Side-chain substitutions in a minibinder against a Clostridiaceae helix-turn-helix protein

The starting design is a 93-residue helical minibinder that lays its third helix along a helix-turn-helix conjugative transposon-like domain-containing protein from Clostridiaceae.

Target sequence: MKNKLALLIKSSQNGNKDSTLEIIIRFMPLIKSYSKKLKYDGSDTDLIIRLIEVINKFPLLKKLIGKMKLT

Starting design: SSSKEEKKTLEKLLKELDKLKDVIEKMKGEVSEEKVEQLEEAIEEVKAMIKFFMKSLSSNSDPRAQLVIILYLHLQVEVLKEYVEELKEEVKQ

Co-folded model of the target and the binder:
Amino acid sequence: MKNKLALLIKSSQNGNKDSTLEIIIRFMPLIKSYSKKLKYDGSDTDLIIRLIEVINKFPLLKKLIGKMKLT
Amino acid sequence: SSSKEEKKTLEKLLKELDKLKDVIEKMKGEVSEEKVEQLEEAIEEVKAMIKFFMKSLSSNSDPRAQLVIILYLHLQVEVLKEYVEELKEEVKQ
């Protein structure tokens, strides 16, 4: 059973690099598909780096995860 | 142009969100009203983000940034799908 994405995102935002890696691995097929549209070497790495930045800094997702923590 | 593909992707995400709203509507009265309201509010916020981003696609100054935003929107929709699935399991109890 895969870990829930909401928990992985929360853990990643708290600095857990294993959780960050798991999110990237899950989205790797989509990342690679989109990187082909950019048509330069290393574009997949660039998308990965930027996605990590957005995951850790985007306020709306952070707010949503906090609200839905209540069981 | 390349923005046509991005628009189609964003339209698919909007349809997924509407399906989630339909699932939530069927569960009203069987789960917490607070959880329903929180999920519906979150869905509408993500829909608003998608619609706003769709309007900005034609001002293509940074295609890499656009794809990053779309990837992040995929991630938000998947999070909402997981919360809706949790709610469905609660009803089955």

Binder L67, V68, L71, Y72 and L75 cover a largely nonpolar target surface that includes F27, L30, Y34, L38, V54 and F58. Helix 2 lies against target L60 and L64, while helix 1 forms salt bridges to target K37. All structures and effects here come from computational prediction, not measurement. Substitutions are in the binder, and the parent is the best design so far.

1. Y72->R, Q76->M and E78->Q are combined. Y72 contacts target L51, V54, I55, F58 and L61, Q76 grazes L60 and L61, and E78 meets F27. According to the prediction, the variant holds the target less well. M76 gains nonpolar contacts and Q78 moves to target L5, but R72 keeps only V54 and F58. Charge in this hydrophobic patch may be costly, although no substitution is isolated.

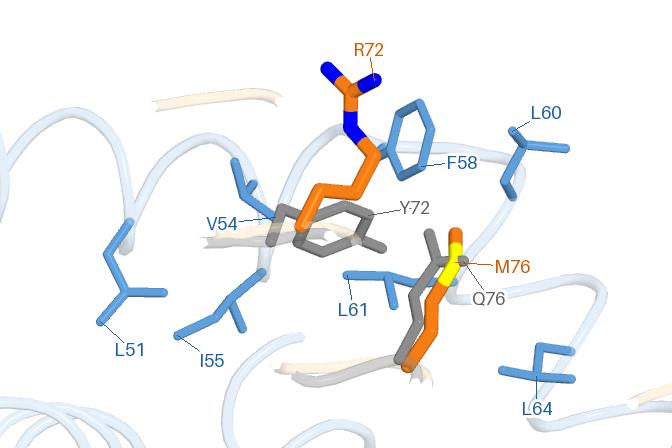
Y72->R and Q76->M near target V54, F58 and L61, with old side chains gray, new ones orange and target residues blue. The close-ups each come from a single predicted structure, whose polar contacts are dashed; the discussion ignores those that don't recur across predictions.

2. Y72->G removes the ring from that same patch. The mutant is expected to bind less tightly than the parent. G72 hardly reaches target V54 and F58, and glycine probably leaves a gap while destabilizing the helix.

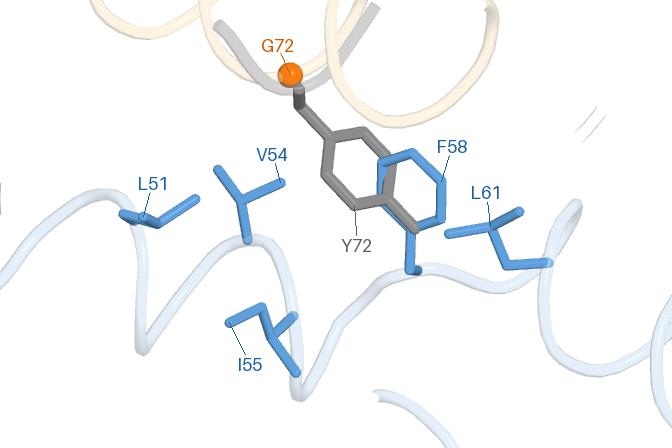
Y72->G with target L51, V54, I55, F58 and L61.

3. Y72->V replaces the ring with a small branched side chain. Predicted affinity stays near the parent's level. V72 touches only target V54, suggesting that modest nonpolar packing suffices here.

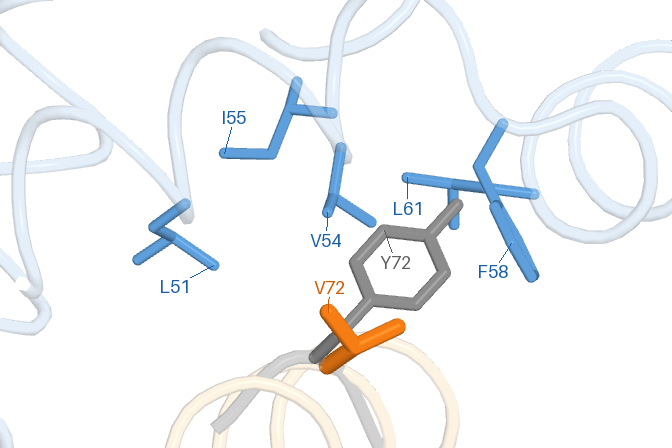
Y72->V with target L51, V54, I55, F58 and L61.

4. D62->P, E82->H and Y83->F are combined. Loop residue D62 has no stable contact, and Y83 meets target A6 and M68. E82 touches target K4 and L5, hydrogen-bonds to the L5 backbone and pairs with R26. The computed consequence for complex formation is a large loss. The binder shifts, P62 makes no contact, and F83 meets target A6 and L64. H82 retains only L5 packing, so lost polar anchoring may contribute.

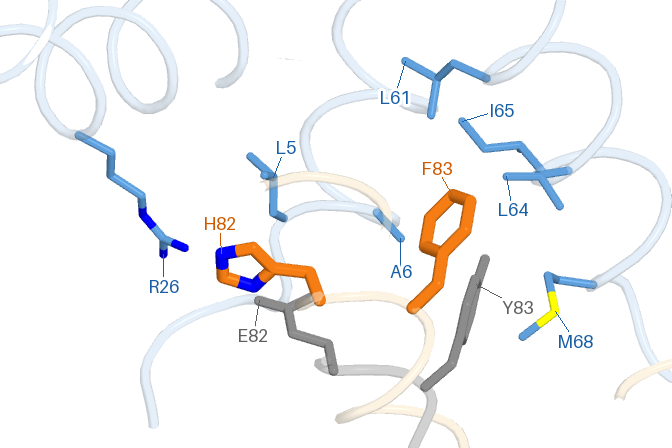
Y83->F and E82->H near target L5, A6, R26 and L64.

5. L75->W enlarges a side chain lying against target I9, F27 and I55. The prediction makes this variant far worse at holding the target. No reliable binding arrangement emerges, plausibly because the indole is too bulky for the site.

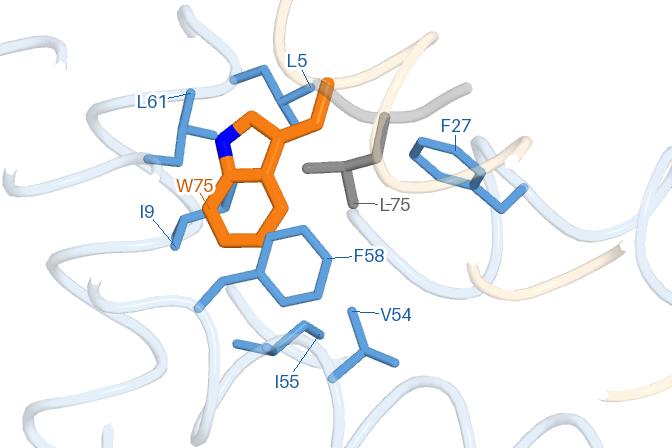
L75->W with target I9, F27 and I55.

6. L75->I changes the branching at that site without changing size. The mutant is predicted to bind more tightly and becomes the parent. I75 keeps target F27 and I55 and exchanges I9 for L51, which suggests a better shape match.

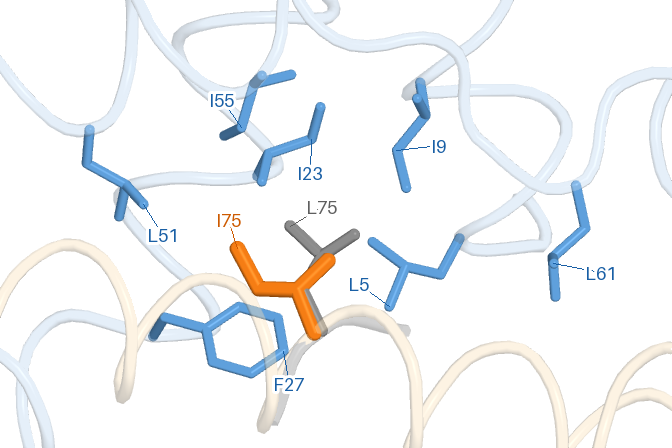
L75->I with target I9, F27, L51 and I55.

7. R64->T, V79->Y and L80->I are combined. R64 lies against target L38 and the like-charged R50 and pairs with D46. V79 touches target L5 and A6, and L80 brushes L61 and L64. Modelled affinity falls below the parent's. T64 trades the salt bridge for a hydrogen bond to target Y40, Y79 meets A6 and I65, and I80 loses contact. These mixed changes identify no single cause.

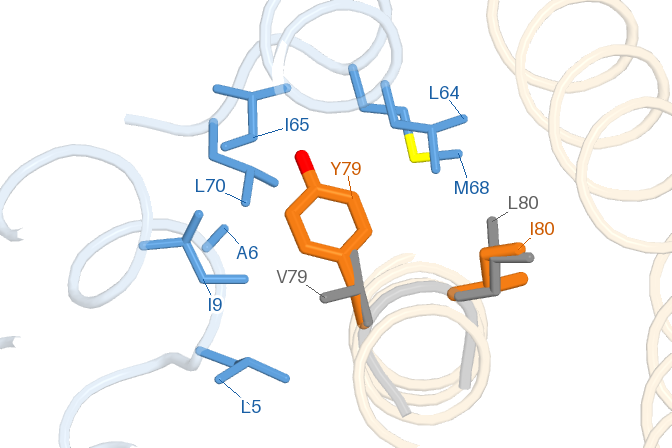
V79->Y and L80->I near target L5, A6, L64 and I65.

8. V68->L, L71->Y and Y72->I are combined. V68 touches target R50 and V54, L71 meets L30, I31, Y34 and L51, and Y72 now covers V54, I55 and F58. The predicted consequence for binding is a gain, and all three are carried forward. The binder repositions, leaving L68 with only glancing contacts and I72 against target R50, V54 and F58. Y71 spans target L30, I31, Y34, L47 and R50 and hydrogen-bonds to the L47 backbone. That bond may help fix the new position, but this variant cannot apportion credit.

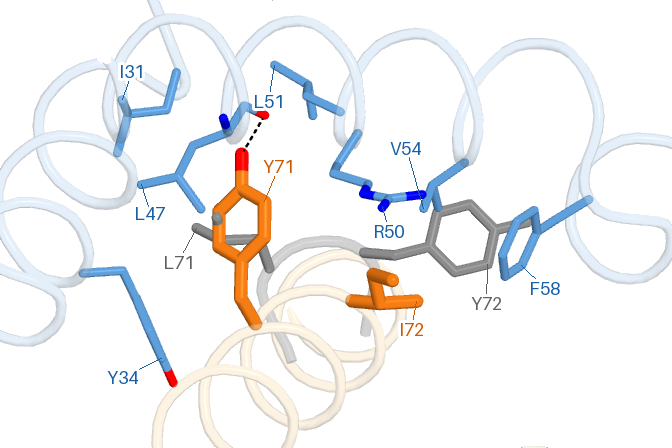
L71->Y and Y72->I with target I31, Y34, L47, R50, V54 and F58.

9. Y71->I replaces the ring that reaches target L47 and R50. According to the prediction, the binder holds the target less well. I71 keeps target L30, I31 and Y34 and picks up L51, but the backbone hydrogen bond disappears and the binder shifts. Tyrosine's reach and hydroxyl therefore appear useful in this parent.

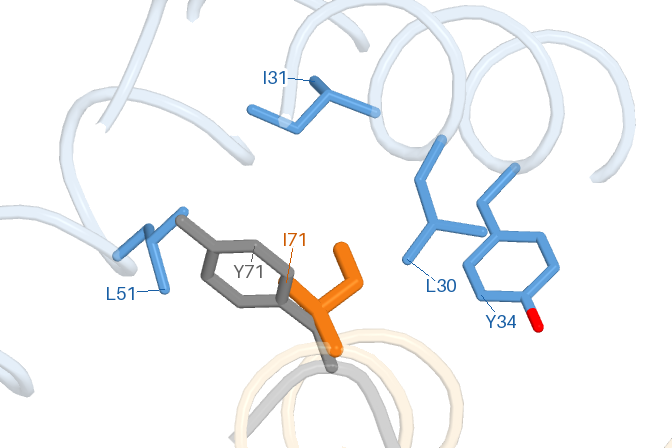
Y71->I with target L30, I31, Y34 and L51, the old binder overlaid on the new pose.

10. V23->T alters a helix 1 residue without stable target contact. The mutant should bind about as the parent does. T23 also stays clear of the target, which probably explains the tolerance.

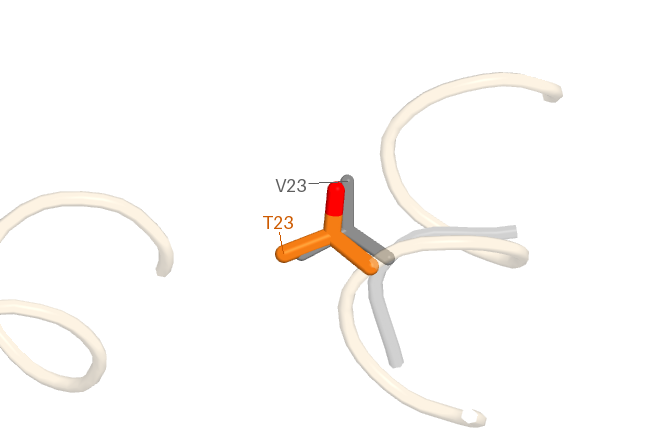
V23->T, with no target residue near enough to draw.

11. Q38->R, L39->T and E90->R are combined. Q38 grazes target L64 and K67, L39 rests on L64, and E90 has no lasting contact. Predicted affinity remains about at baseline, and the parent is retained. All three new side chains touch the target only lightly, consistent with peripheral roles.

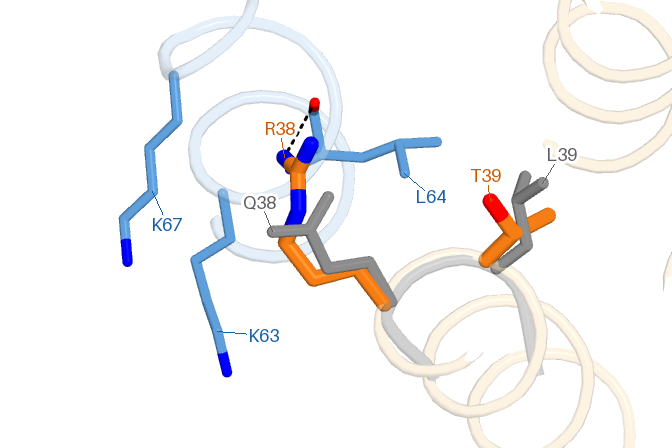
Q38->R and L39->T near target K63, L64 and K67.

12. Y83->K replaces a ring resting on target A6 and L64. The computed effect on complex formation is a large loss. K83 finds no stable partner, the binder shifts, and binder I72 and H74 lose their packing on target F58 and Y34. A flexible, charged side chain apparently cannot supply the nonpolar surface that steadies this end of helix 3.

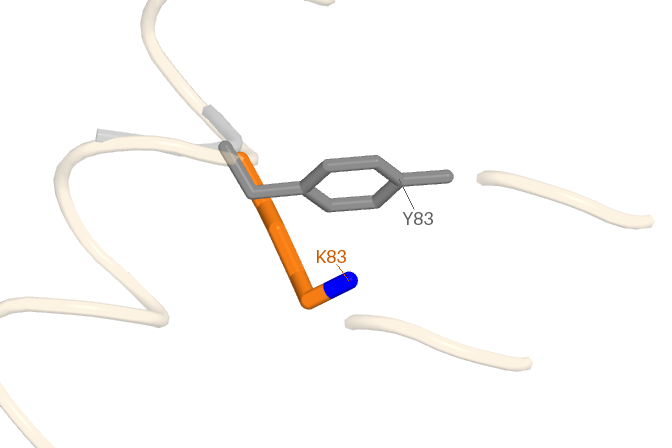
Y83->K, the old binder overlaid on the new pose, with no target residue near enough to draw.

13. A42->E, E78->D and E86->K are combined. A42 touches target L60, E78 meets F27, and E86 lies against K4 while hydrogen-bonding to the L5 backbone. The prediction makes the binder far worse at holding the target, and no dependable arrangement is found. Charge against target L60, a shorter side chain at F27 or repulsion from K4 could each contribute.

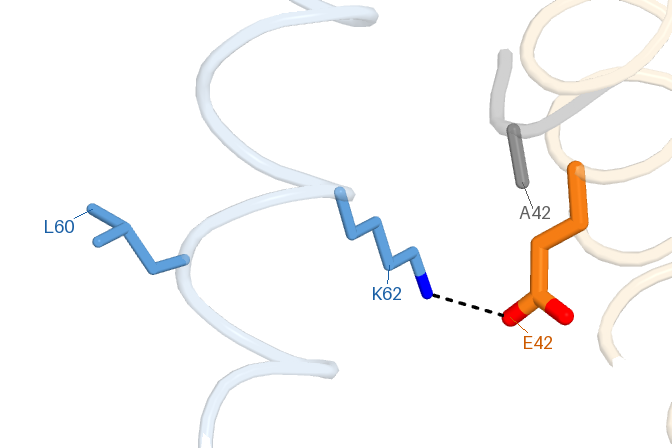
A42->E near target L60 and K62.

14. R64->L, L67->F and Y71->F are combined. R64 now contacts target L38 and Y40, L67 meets K37 and L38, and Y71 bonds to the L47 backbone. The mutant is expected to bind far less tightly than the parent. The binder shifts, putting L64 on target R50, F67 on Y34, and F71 on F27, L51 and I55. Losing the hydroxyl may free the ring to move, though the other substitutions confound this reading.

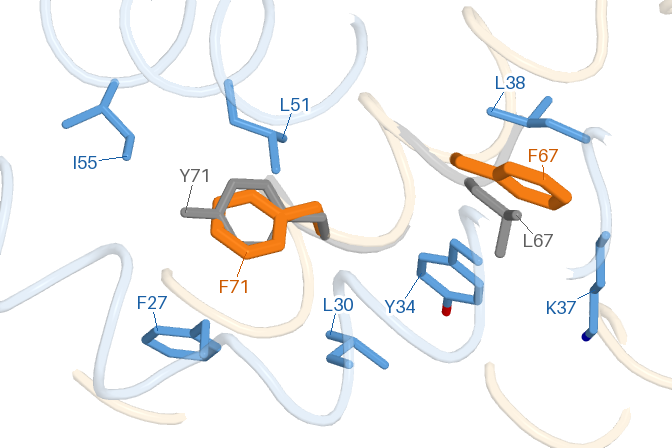
Y71->F and L67->F near target F27, Y34, L38 and L51, the old binder overlaid on the new pose.

15. E45->R, Y71->A and V79->I are combined. E45 touches target L60, Y71 fills the site between L30 and R50, and V79 meets I9 and L61. Relative to the parent, modelled affinity drops. In a shifted complex, R45 bonds to the target K62 backbone, I79 meets L5, F27 and F58, and A71 keeps only Y34. The new contacts plausibly fail to offset the missing ring.

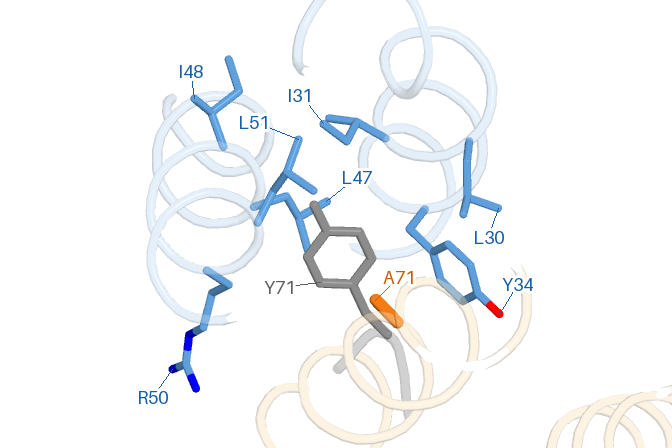
Y71->A with target L30, I31, Y34, L47 and R50.

16. E41->Y, R64->M and I72->L are combined. E41 pairs with target K63, R64 contacts L38 and Y40, and I72 covers R50, V54 and F58. The predicted consequence for binding is a large loss. Y41 has no stable contact, M64 moves to target L47, and L72 keeps V54 and F58. Binder Y71 leaves target Y34 for F27 and L51, so the shifted seating may matter more than any one contact.

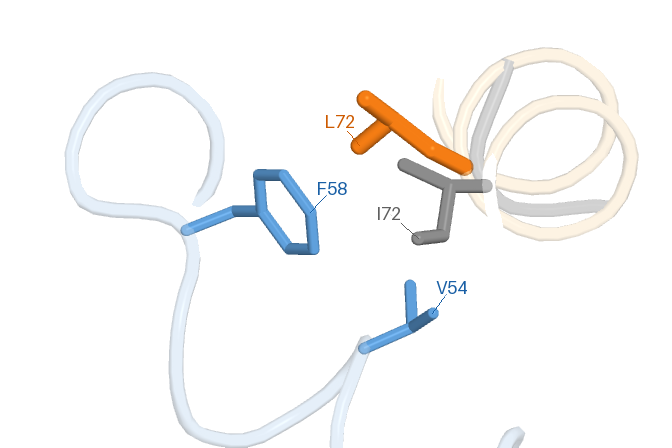
I72->L with target V54 and F58.

17. P63->K changes a helix 3 residue that now lacks stable target contact. According to the prediction, the binder holds the target about equally well. The lysine makes no contact either, which likely accounts for this.

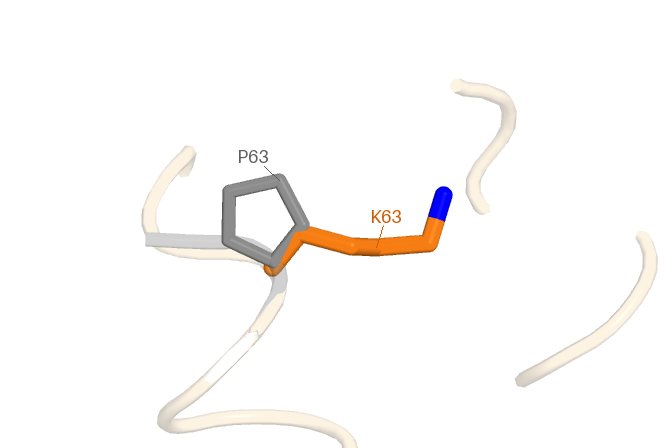
P63->K, with no target residue near enough to draw.

18. I70->L rearranges a side chain resting on target Y34. The mutant should bind much as the parent does and is not carried forward. L70 preserves the contact, suggesting that either shape suits this site.

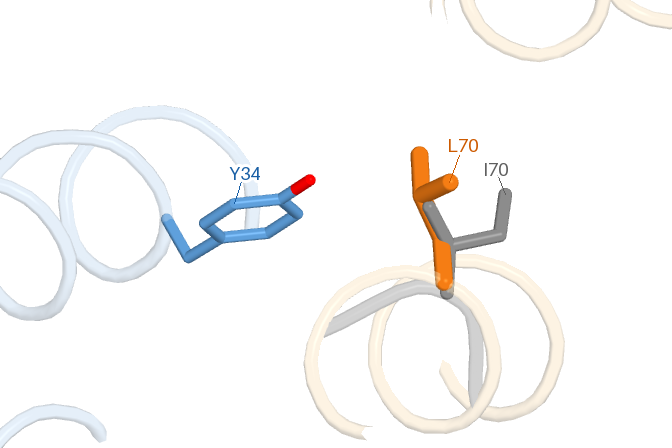
I70->L with target Y34.

The best design is variant 8, carrying V68->L, L71->Y, Y72->I and L75->I. Its interface is modelled with confidence, and it is predicted to bind far better than the starting design.

Final design: SSSKEEKKTLEKLLKELDKLKDVIEKMKGEVSEEKVEQLEEAIEEVKAMIKFFMKSLSSNSDPRAQLLIIYILHIQVEVLKEYVEELKEEVKQ

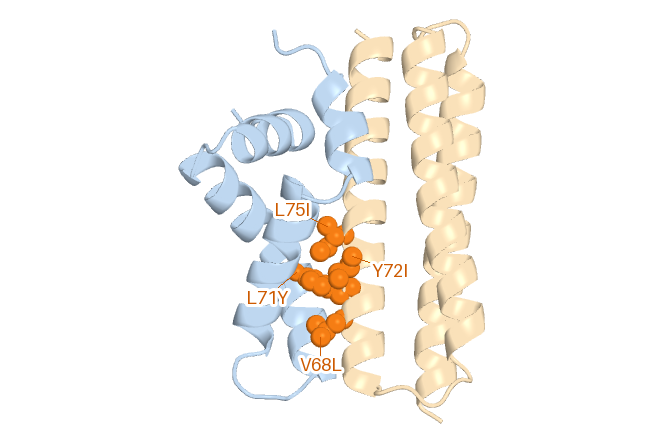
The final complex, with the target pale blue, the binder pale orange and side chains that differ from the start as orange spheres.

The predictions favor a binder whose third helix carries the interface with closely fitted, mostly nonpolar side chains. Position 71 prefers tyrosine, which packs among target L30, I31 and Y34 and bonds to the L47 backbone. Position 75 prefers isoleucine against target F27 and L51, position 72 accommodates a branched hydrophobe on V54, and Y83 supplies a ring against A6 and L64. Binder H74 hydrogen-bonds to target Y34, although it is never varied. Binder E41, A42, R64, L67, E78, E82 and E86 are prudent to keep, but are tested only in combinations. Positions 23, 63 and 70 tolerate the substitutions tried. The predictions disfavor tryptophan at 75, glycine and possibly charge at 72, lysine at 83, and loss of the tyrosine at 71.